# Changing an antibody Fv against a Deinococcus head-tail adaptor protein

The starting design is an antibody Fv that rests its heavy-chain loops against the strands of a head-tail adaptor protein from Deinococcus. All structures and outcomes here are computed predictions, and none comes from an experiment.

Target: MSAHATLRRPEPEVVTLLVRTTTAGRLGEGTATYAPGETVRARVSPITAEQANRAGLSSTVTRLRIRFVPTRPVAVGDRYQLRGRTWEAISVEGRTSYAAALVEARP

Starting design: VH: QVQLVESGGGVVQPGRSLRLSCAASGFTFSDYTMHWIRQSPGKGLEWVAIISPDGGVTYYADSVKGRFTISRDNSKNTLYLQMNSLRAEDTAVYYCAKVLNPTSYYGQIMDVWGQGTTVTVSS VL: DIQMTQSPSTLSTSVGDRVTITCRASQSIRNALAWYQQKPGKAPKLLIYKASSLQSGVPSRFSGSGSGTEFTLTISSLQPDDFATYYCQQYRPPWTFGQGTKLEIK

The two are predicted to dock like this:
């Protein structure tokens, strides 16, 4: 019996990148509709108090660092769905083979 | 082997409700985006709704928005469609579909479909 | 919404023929297009995704091409098992399908 028979690795998580939709209601300003887009396997970790302090961020807000192999350019404001919540990138670091996003939970 | 089985279809009067179920097996259900699609002679294949793997983000076709609710129970490997305020135009065969692998850039492609369940709305 | 138009609606043809079915999008979708096969009483089956990528288990006589607004599905040598209805689908939200092309025995 091998670990490959389990089909899943315990460390990576399934993360859904959200896409802004073209379906407009009457809600133009201040409202955006998002749909599930591509799904990536990502390493997800909480940020340390040092990391939060270095970025000038409050320690009372839940934040995650999401690392994955990108299929498209990453940007601040990108939205991610994981752990039953929507998260928004407040900073990003991207290369052709690597992306990292610091995200905050949306209400 | 991946399998999706829809149930809960039937004949109902306009304005009534139905709840469809889709039982999934043969894959890690909680890793995959899921869709509902319907097919009728008048409109052909029509996408209805999509739900993210964790169930937290949904999106609906304009024709069903506000009346239908897509949901999932990952502990039961089951997808649902709650259909309220049904209309004659909702008469169709309803399919659930699994998205092609969770890491695809185009992960909105429906690679496995169930066999469908028929909903008939008539007075 | 992006409209998908297939042609022809019905095609009568013979085993061994080369078959081409076209699909046109009302605006550019780059390569975000899939092709499905459906037989009577059965669910659609994915054949092609990303305009030209062959799904696992699909015979190599099937191929897809195109980008932008015009796409084709080709069957290089039609087999008896290929008589079915074929649909294209664009997969930029909201998702839309072509009206279908029925392939019949001549």
């Amino acid at each position: 019996m091998s670990a490959h028979a389990t089909l899943r690795r315990p460390e990576p998580e399934v993360v859904t990148l959200l896409v802004r939709t073209t379906t407009a209601g009457r809600l133009g300003e201040g409202t955006a509709t998002y749909a599930p887009g591509e799904t990536v396997r990502a390493r997800v970790s909480p940020i340390t108090a040092e990391q939060a302090n270095r970025a000038g961020l409050s320690s009372t807000v839940t934040r995650l660092r999401i690392r994955f192999v990108p299929t498209r350019p990453v940007a601040v404001g990108d939205r991610y769905q994981l752990r039953g919540r929507t998260w928004e990138a407040i900073s990003v670091e991207g290369r052709t083979s690597y992306a990292a996003a610091l995200v905050e939970a949306r209400p | 082997q991946v399998q999706l089985v829809e149930s809960g279809g039937g004949v109902v009067q306009p304005g009534r409700s139905l709840r469809l179920s889709c039982a999934a097996s043969g894959f890690t259900f909680s890793d995959y985006t899921m869709h509902w699609i319907r097919q009728s002679p008048g409109k052909g294949l029509e996408w209805v709704a999509i739900i993210s793997p964790d169930g937290g983000v949904t999106y609906y076709a304009d024709s069903v928005k506000g009346r239908f609710t897509i949901s999932r129970d990952n502990s039961k490997n089951t997808l649902y469609l709650q259909m309220n305020s049904l209309r004659a135009e909702d008469t169709a065969v309803y399919y659930c579909a699994k998205v092609l692998n969770p890491t695809s850039y185009y992960g909105q492609i429906m690679d496995v479909w169930g066999q469908g369940t028929t909903v008939t709305v008539s007075s | 919404d992006i409209q998908m138009t297939q042609s022809p609606s019905t095609l009568s043809t013979s085993v061994g023929d080369r078959v081409t079915i076209t699909c046109r999008a009302s605006q550019s979708i780059r390569n975000a297009l899939a092709w499905y096969q459906q037989k009577p009483g059965k669910a659609p089956k994915l054949l092609i995704y990303k305009a030209s990528s062959l799904q696992s288990g699909v015979p190599s006589r099937f191929s897809g091409s195109g980008s932008g607004t015009e796409f084709t599905l080709t069957i290089s040598s039609l087999q008896p098992d290929d008589f079915a209805t074929y649909y294209c689908q664009q997969y930029r939200p909201p998702w839309t399908f072509g009206q279908g092309t029925k392939l019949e025995i001549k």

Numbering is sequential along each chain. CDR-H2 supplies much of the interface: heavy I50, S52 and V57 gather around target P36, heavy Y59 lies against target T21 and A35, and heavy D54 hydrogen-bonds to target Q81. In CDR-H3, heavy P102 makes a backbone hydrogen bond with target T39, while heavy Q108 bonds to the backbone of target P36 and G37. The light chain makes no steady contact.

## Round 1: heavy G56K/L100G

Heavy G56 in CDR-H2 only grazes target Q81, and heavy L100 in CDR-H3 has no lasting contact. Predicted binding is improved, and this becomes the working design.

The lysine packs against target G84, while heavy G100 stays off the target. A long side chain reaching a target loop could explain the gain, but the two changes are not tested separately.

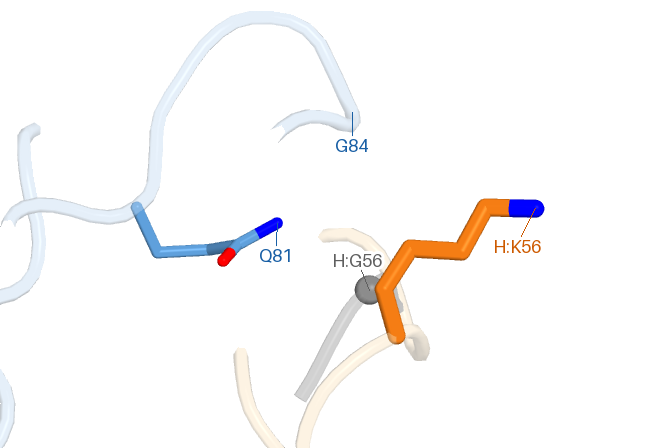
Heavy G56K beside target Q81 and G84, with the old side chain in gray, the new one in orange and target residues in blue. These views use one predicted model apiece and draw its polar contacts as dashes; some don't hold up in repeat predictions, and the text doesn't count them.

## Round 2: heavy K56S/Y106S

Heavy K56 rests on target G84, whereas heavy Y106 in CDR-H3 has no steady partner. The modelled interaction gets weaker, so the pair is dropped.

Heavy S56 hydrogen-bonds to target Q81 and heavy S106 brushes target E38, but heavy D54 stops packing against Q81. The new bond may not repay the lost packing.

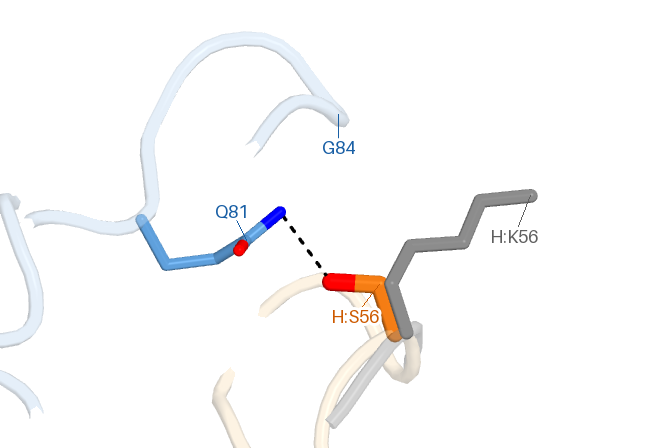
Heavy K56S with target Q81 and G84.

## Round 3: heavy I51W/S52G

Both CDR-H2 residues sit by target P36, heavy I51 touching it faintly and S52 packing against it. The modelled interface deteriorates sharply, and the working design stands.

No reliable pose emerges. A bulky tryptophan next to a flexible glycine might distort the loop.

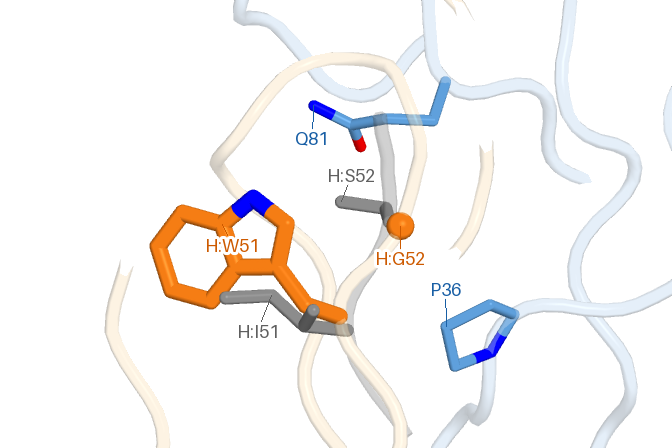
Heavy I51W/S52G laid onto the earlier pose, near target P36 and Q81.

## Round 4: heavy V57L

Heavy V57 nestles among target L18, A35, P36 and Q81. With leucine there, predicted binding is greatly reduced, so valine stays.

The Fv can no longer be placed with confidence. Both residues are hydrophobic, which points to shape: leucine is longer and branches farther from the backbone, and may not fit this spot.

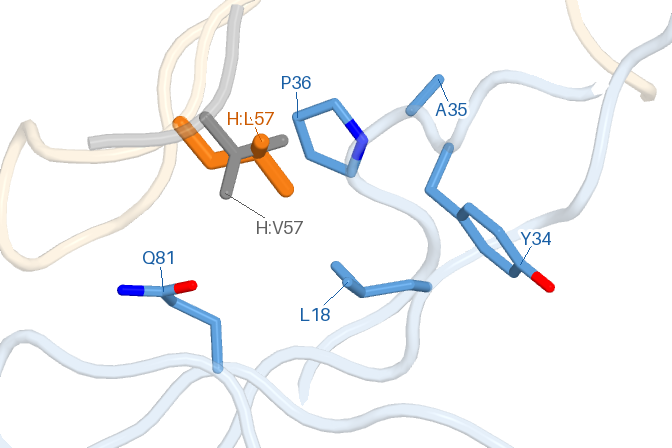
Heavy V57L among target L18, Y34, A35, P36 and Q81.

## Round 5: heavy S52A/Y59H

Heavy S52 contacts target P36, and heavy Y59 covers target T21 and A35. The combination is computed to be unfavorable and is not kept.

Both new residues retain those partners. Heavy Q108 gains a hydrogen bond to the backbone of target G37, while heavy D54 loses its packing against target Q81. The smaller, more polar histidine ring may cover its patch less well, though the contacts do not settle the cause.

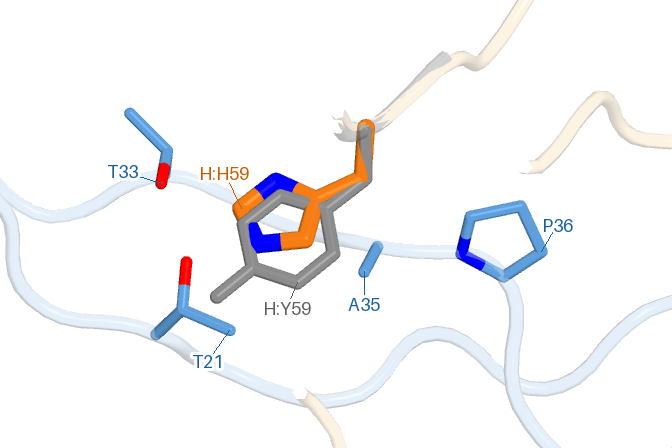
Heavy Y59H with target T21, T33, A35 and P36.

## Round 6: heavy K56S/V57N

Heavy K56 meets target G84, and heavy V57 fills the patch around target P36. The modelled interaction gets much weaker, and neither change is retained.

There is no dependable pose to inspect. Asparagine probably puts a polar amide where a compact nonpolar group fits, although the serine may contribute too.

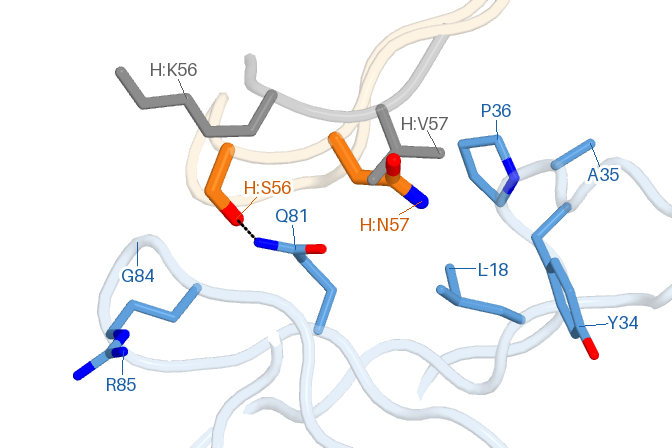
Heavy K56S/V57N near target L18, A35, P36, Q81 and G84.

## Round 7: heavy K56T

Here the lysine lying against target G84 is replaced alone. Predicted binding is strongly reduced, and the working design keeps heavy K56.

The variant's placement is uncertain. Lost reach seems an incomplete explanation, since glycine and serine have both allowed a defined pose here. Threonine branches close to the backbone and may strain this part of CDR-H2.

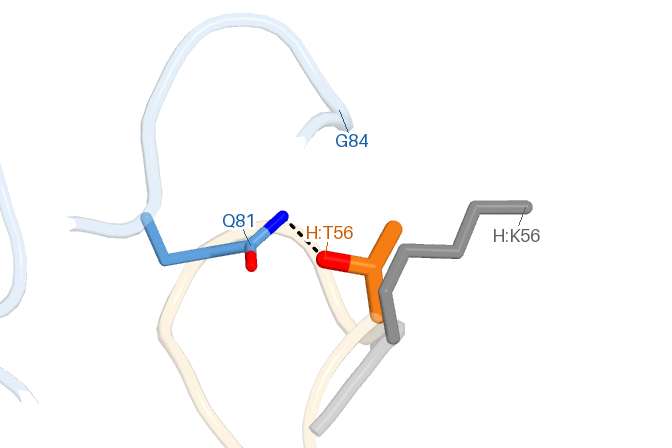
Heavy K56T next to target Q81 and G84.

## Round 8: heavy P53E/Y59F

Heavy P53 in CDR-H2 skims target V14 and T16, while heavy Y59 leans on target T21 and A35. This pair is computed to be highly unfavorable and is discarded.

No trustworthy pose results. Glutamate replaces a rigid ring with a flexible, charged side chain, and phenylalanine removes a hydroxyl. Either could be responsible.

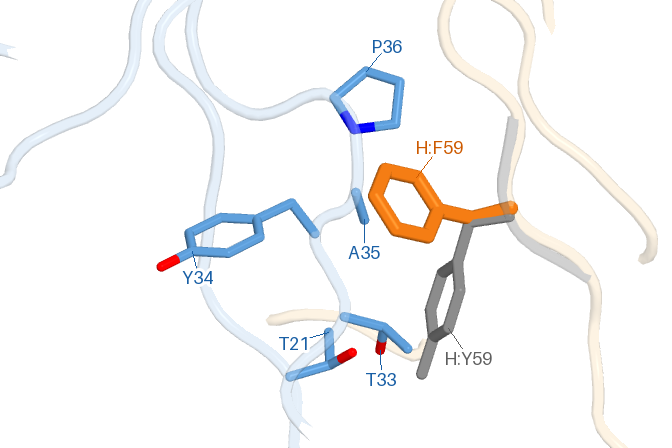
Heavy Y59F laid onto the earlier pose, with target T21, T33, Y34, A35 and P36.

## Round 9: heavy Y59Q

The tyrosine over target T21 and A35 becomes glutamine. The modelled interface deteriorates badly, so tyrosine remains.

The complex has no well-defined arrangement. Glutamine can hydrogen-bond but lacks a broad, flat face, suggesting that ring packing matters here. That would fit the milder loss in the histidine-containing variant.

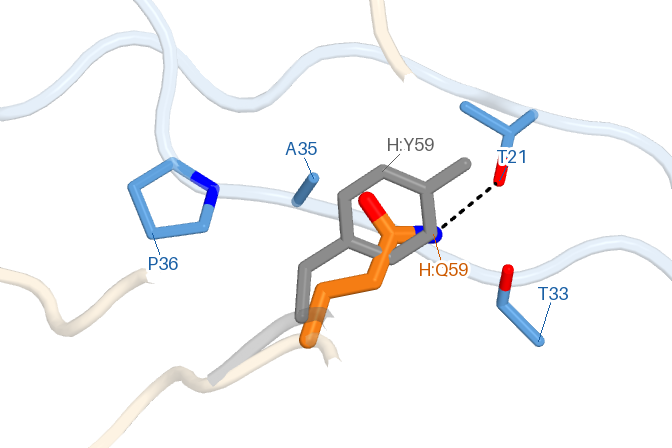
Heavy Y59Q beside target T21, T33, A35 and P36.

## Round 10: heavy I50N/Y59D

Heavy I50 presses on target P36, and heavy Y59 on target T21 and A35. Predicted binding is reduced by a wide margin, and the changes are set aside.

The pose is unresolved. Both changes put small polar groups against a largely nonpolar surface, where shedding their water would probably bring little in return.

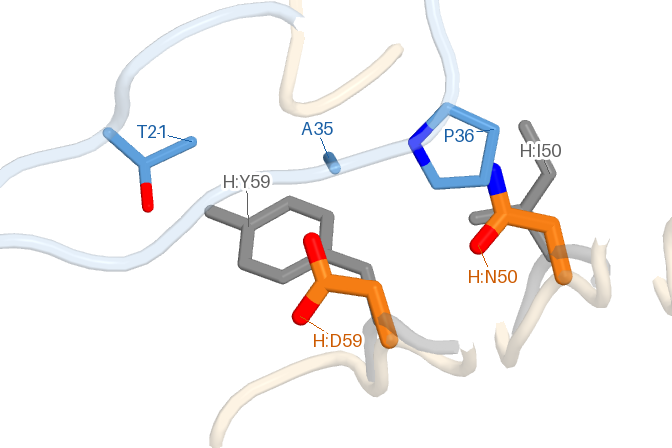
Heavy I50N/Y59D laid onto the earlier pose, by target T21, A35 and P36.

## Round 11: heavy K56S/V57F

Heavy K56 touches target G84, and heavy V57 contacts target L18, A35, P36 and Q81. The modelled interaction becomes far weaker, leaving the working design as it is.

No convincing placement is found. Phenylalanine may be too large, in line with the leucine result, but its effect cannot be separated from the serine's.

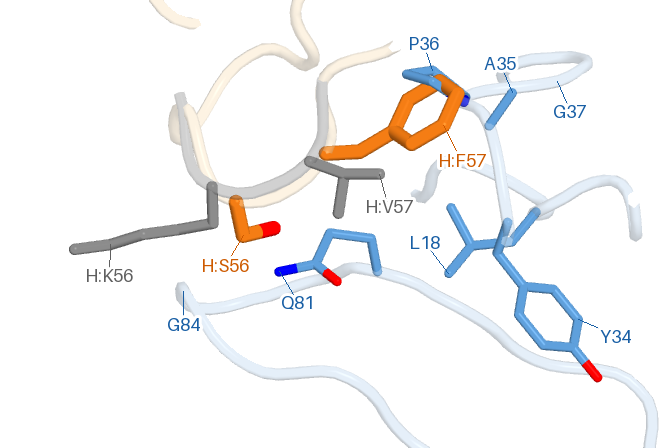
Heavy K56S/V57F laid onto the earlier pose, near target L18, A35, P36, Q81 and G84.

## Round 12: heavy T33L/Y105H

Heavy T33 in CDR-H1 only just reaches target T16, P36 and T39. Heavy Y105 in CDR-H3 has no steady contact in the working design. The modelled interface improves, and both changes are carried forward.

Heavy L33 packs against target P36 and T39, and heavy H105 against target V69 and T71. Heavy P102 gains contact with target V14, and heavy Q108 bonds to the backbone of target G37. Meanwhile, packing is lost between heavy S52 and target P36, and between heavy V57 and target A35. Leucine plausibly fills space that threonine leaves open, though either change could drive the gain.

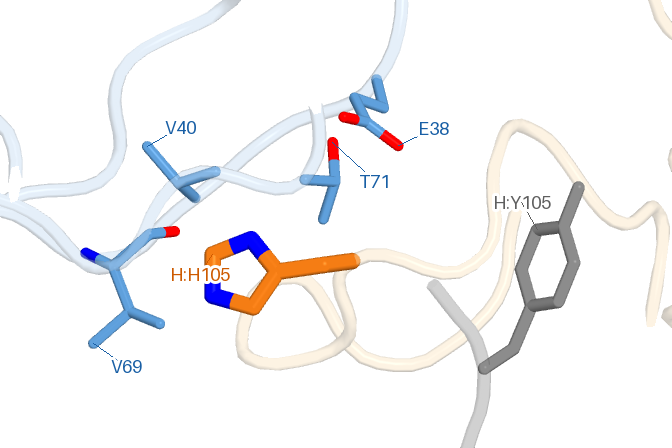
Heavy Y105H with target E38, V40, V69 and T71, the old binder laid onto the new pose.

## Round 13: heavy I50A/S52A

Heavy I50 sits against target P36, while heavy S52 now only brushes target T16, P36 and Q81. The double alanine change is computed to be strongly unfavorable and is dropped.

The pose shifts, with heavy A50 scarcely reaching target P36 and heavy A52 making only faint contact. Heavy Y59 loses target T21, heavy H105 loses target V69, and heavy Q108 loses its bond to the P36 backbone. Removing the isoleucine's bulk may take away a support for the wider interface, although that change is not isolated.

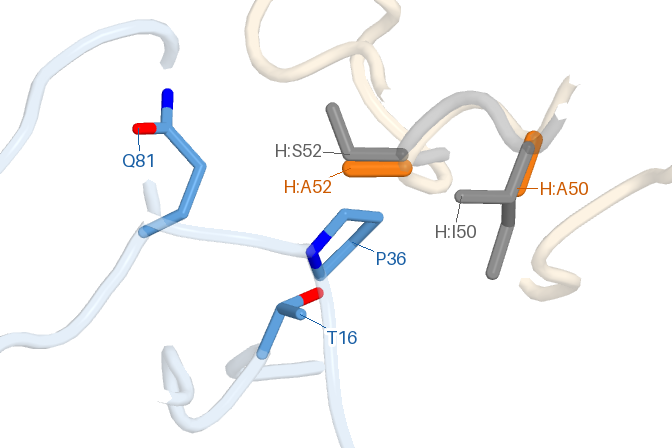
Heavy I50A/S52A with target T16, P36 and Q81.

## Round 14: heavy Y32H

Heavy Y32 in CDR-H1 makes no sustained contact with the target. With histidine, the modelled interaction gets stronger, giving a new working design.

Heavy H32 has no steady contact either, but its surroundings adjust. Heavy L33 gains packing against target E38, and heavy P53 and P102 against target T39. Heavy T103 lets go of target R41, and heavy H105 of target V69 and T71. The effect looks indirect, perhaps through how the loops settle together.

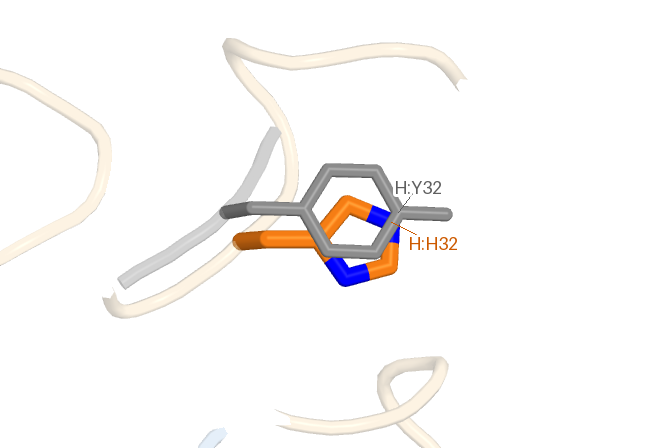
Heavy Y32H, with no target residue close enough to be drawn.

## Round 15: heavy Q108F

Heavy Q108 in CDR-H3 now lies against target E38. Predicted binding is sharply reduced, so glutamine is kept.

The variant has no reliable pose. A rigid nonpolar ring probably suits this spot poorly, beside an acidic side chain and backbone groups that glutamine can hydrogen-bond to.

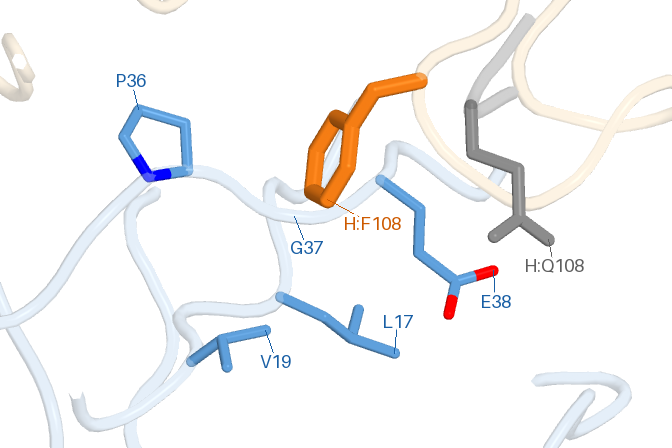
Heavy Q108F laid onto the earlier pose, near target L17, V19, P36, G37 and E38.

## Round 16: heavy P53S

Heavy P53 rests on target T39. The modelled interface deteriorates severely with serine, and proline stays.

The Fv's position becomes uncertain. Proline offers both a nonpolar surface and a restricted backbone, so serine may lose the contact and loosen CDR-H2 at once.

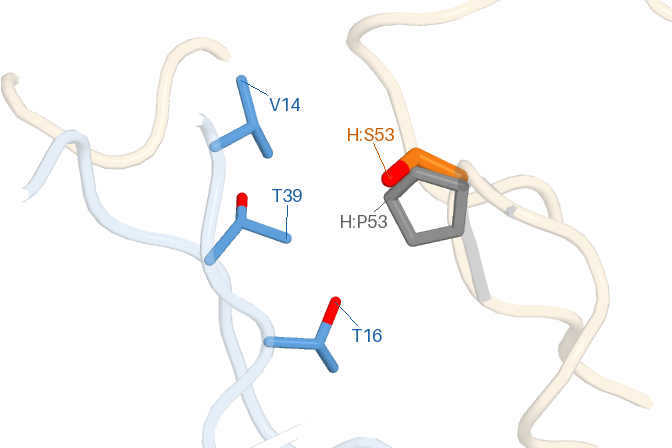
Heavy P53S laid onto the earlier pose, with target V14, T16 and T39.

## The resulting design

The best design comes from round 14 and carries heavy Y32H/T33L/G56K/L100G/Y105H. Its predicted binding is greatly improved over the start, and its interface is modelled with confidence.

Final design: VH: QVQLVESGGGVVQPGRSLRLSCAASGFTFSDHLMHWIRQSPGKGLEWVAIISPDGKVTYYADSVKGRFTISRDNSKNTLYLQMNSLRAEDTAVYYCAKVGNPTSHYGQIMDVWGQGTTVTVSS VL: DIQMTQSPSTLSTSVGDRVTITCRASQSIRNALAWYQQKPGKAPKLLIYKASSLQSGVPSRFSGSGSGTEFTLTISSLQPDDFATYYCQQYRPPWTFGQGTKLEIK

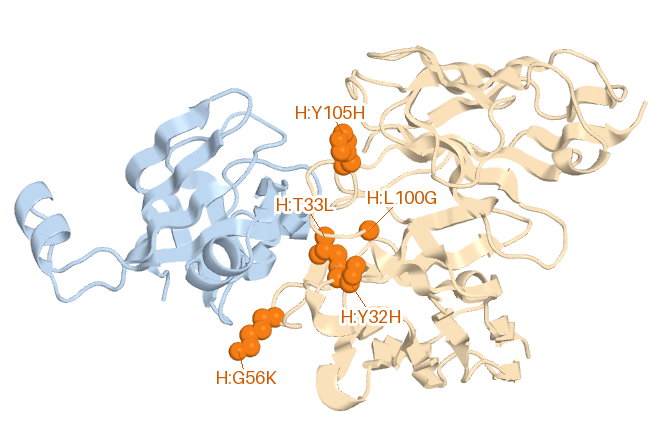
The whole final complex, with the target in pale blue, the binder in pale orange and side chains that differ from the start as orange spheres.

## What this target wants from a binder

The predictions favor closely fitted nonpolar side chains around target P36: leucine at heavy 33, isoleucine at heavy 50 and a compact valine at heavy 57. Beside these, they favor tyrosine at heavy 59 over target T21 and A35, proline at heavy 53 against target T39, and lysine at heavy 56 reaching target G84.

Polar contacts border this patch. Heavy D54 hydrogen-bonds to target Q81, heavy D31 forms a salt bridge with target R41, and the backbones of heavy P102 and G107 pair with those of target R41 and T39, respectively. These appear in the final model but are not tested by any change. Glutamine is preferred to phenylalanine at heavy 108, and histidine to tyrosine at heavy 32, just outside the contact surface.

The predictions disfavor extra bulk at heavy 57, threonine at heavy 56, and losing the ring at heavy 53 or 59. Small or polar residues at heavy 50 and a polar one at heavy 57 also look unfavorable, though that evidence comes from paired changes. Every computed gain comes from changing positions with little or no contact, so the favored approach is to preserve the well-packed CDR-H2 residues and explore their loosely engaged neighbors.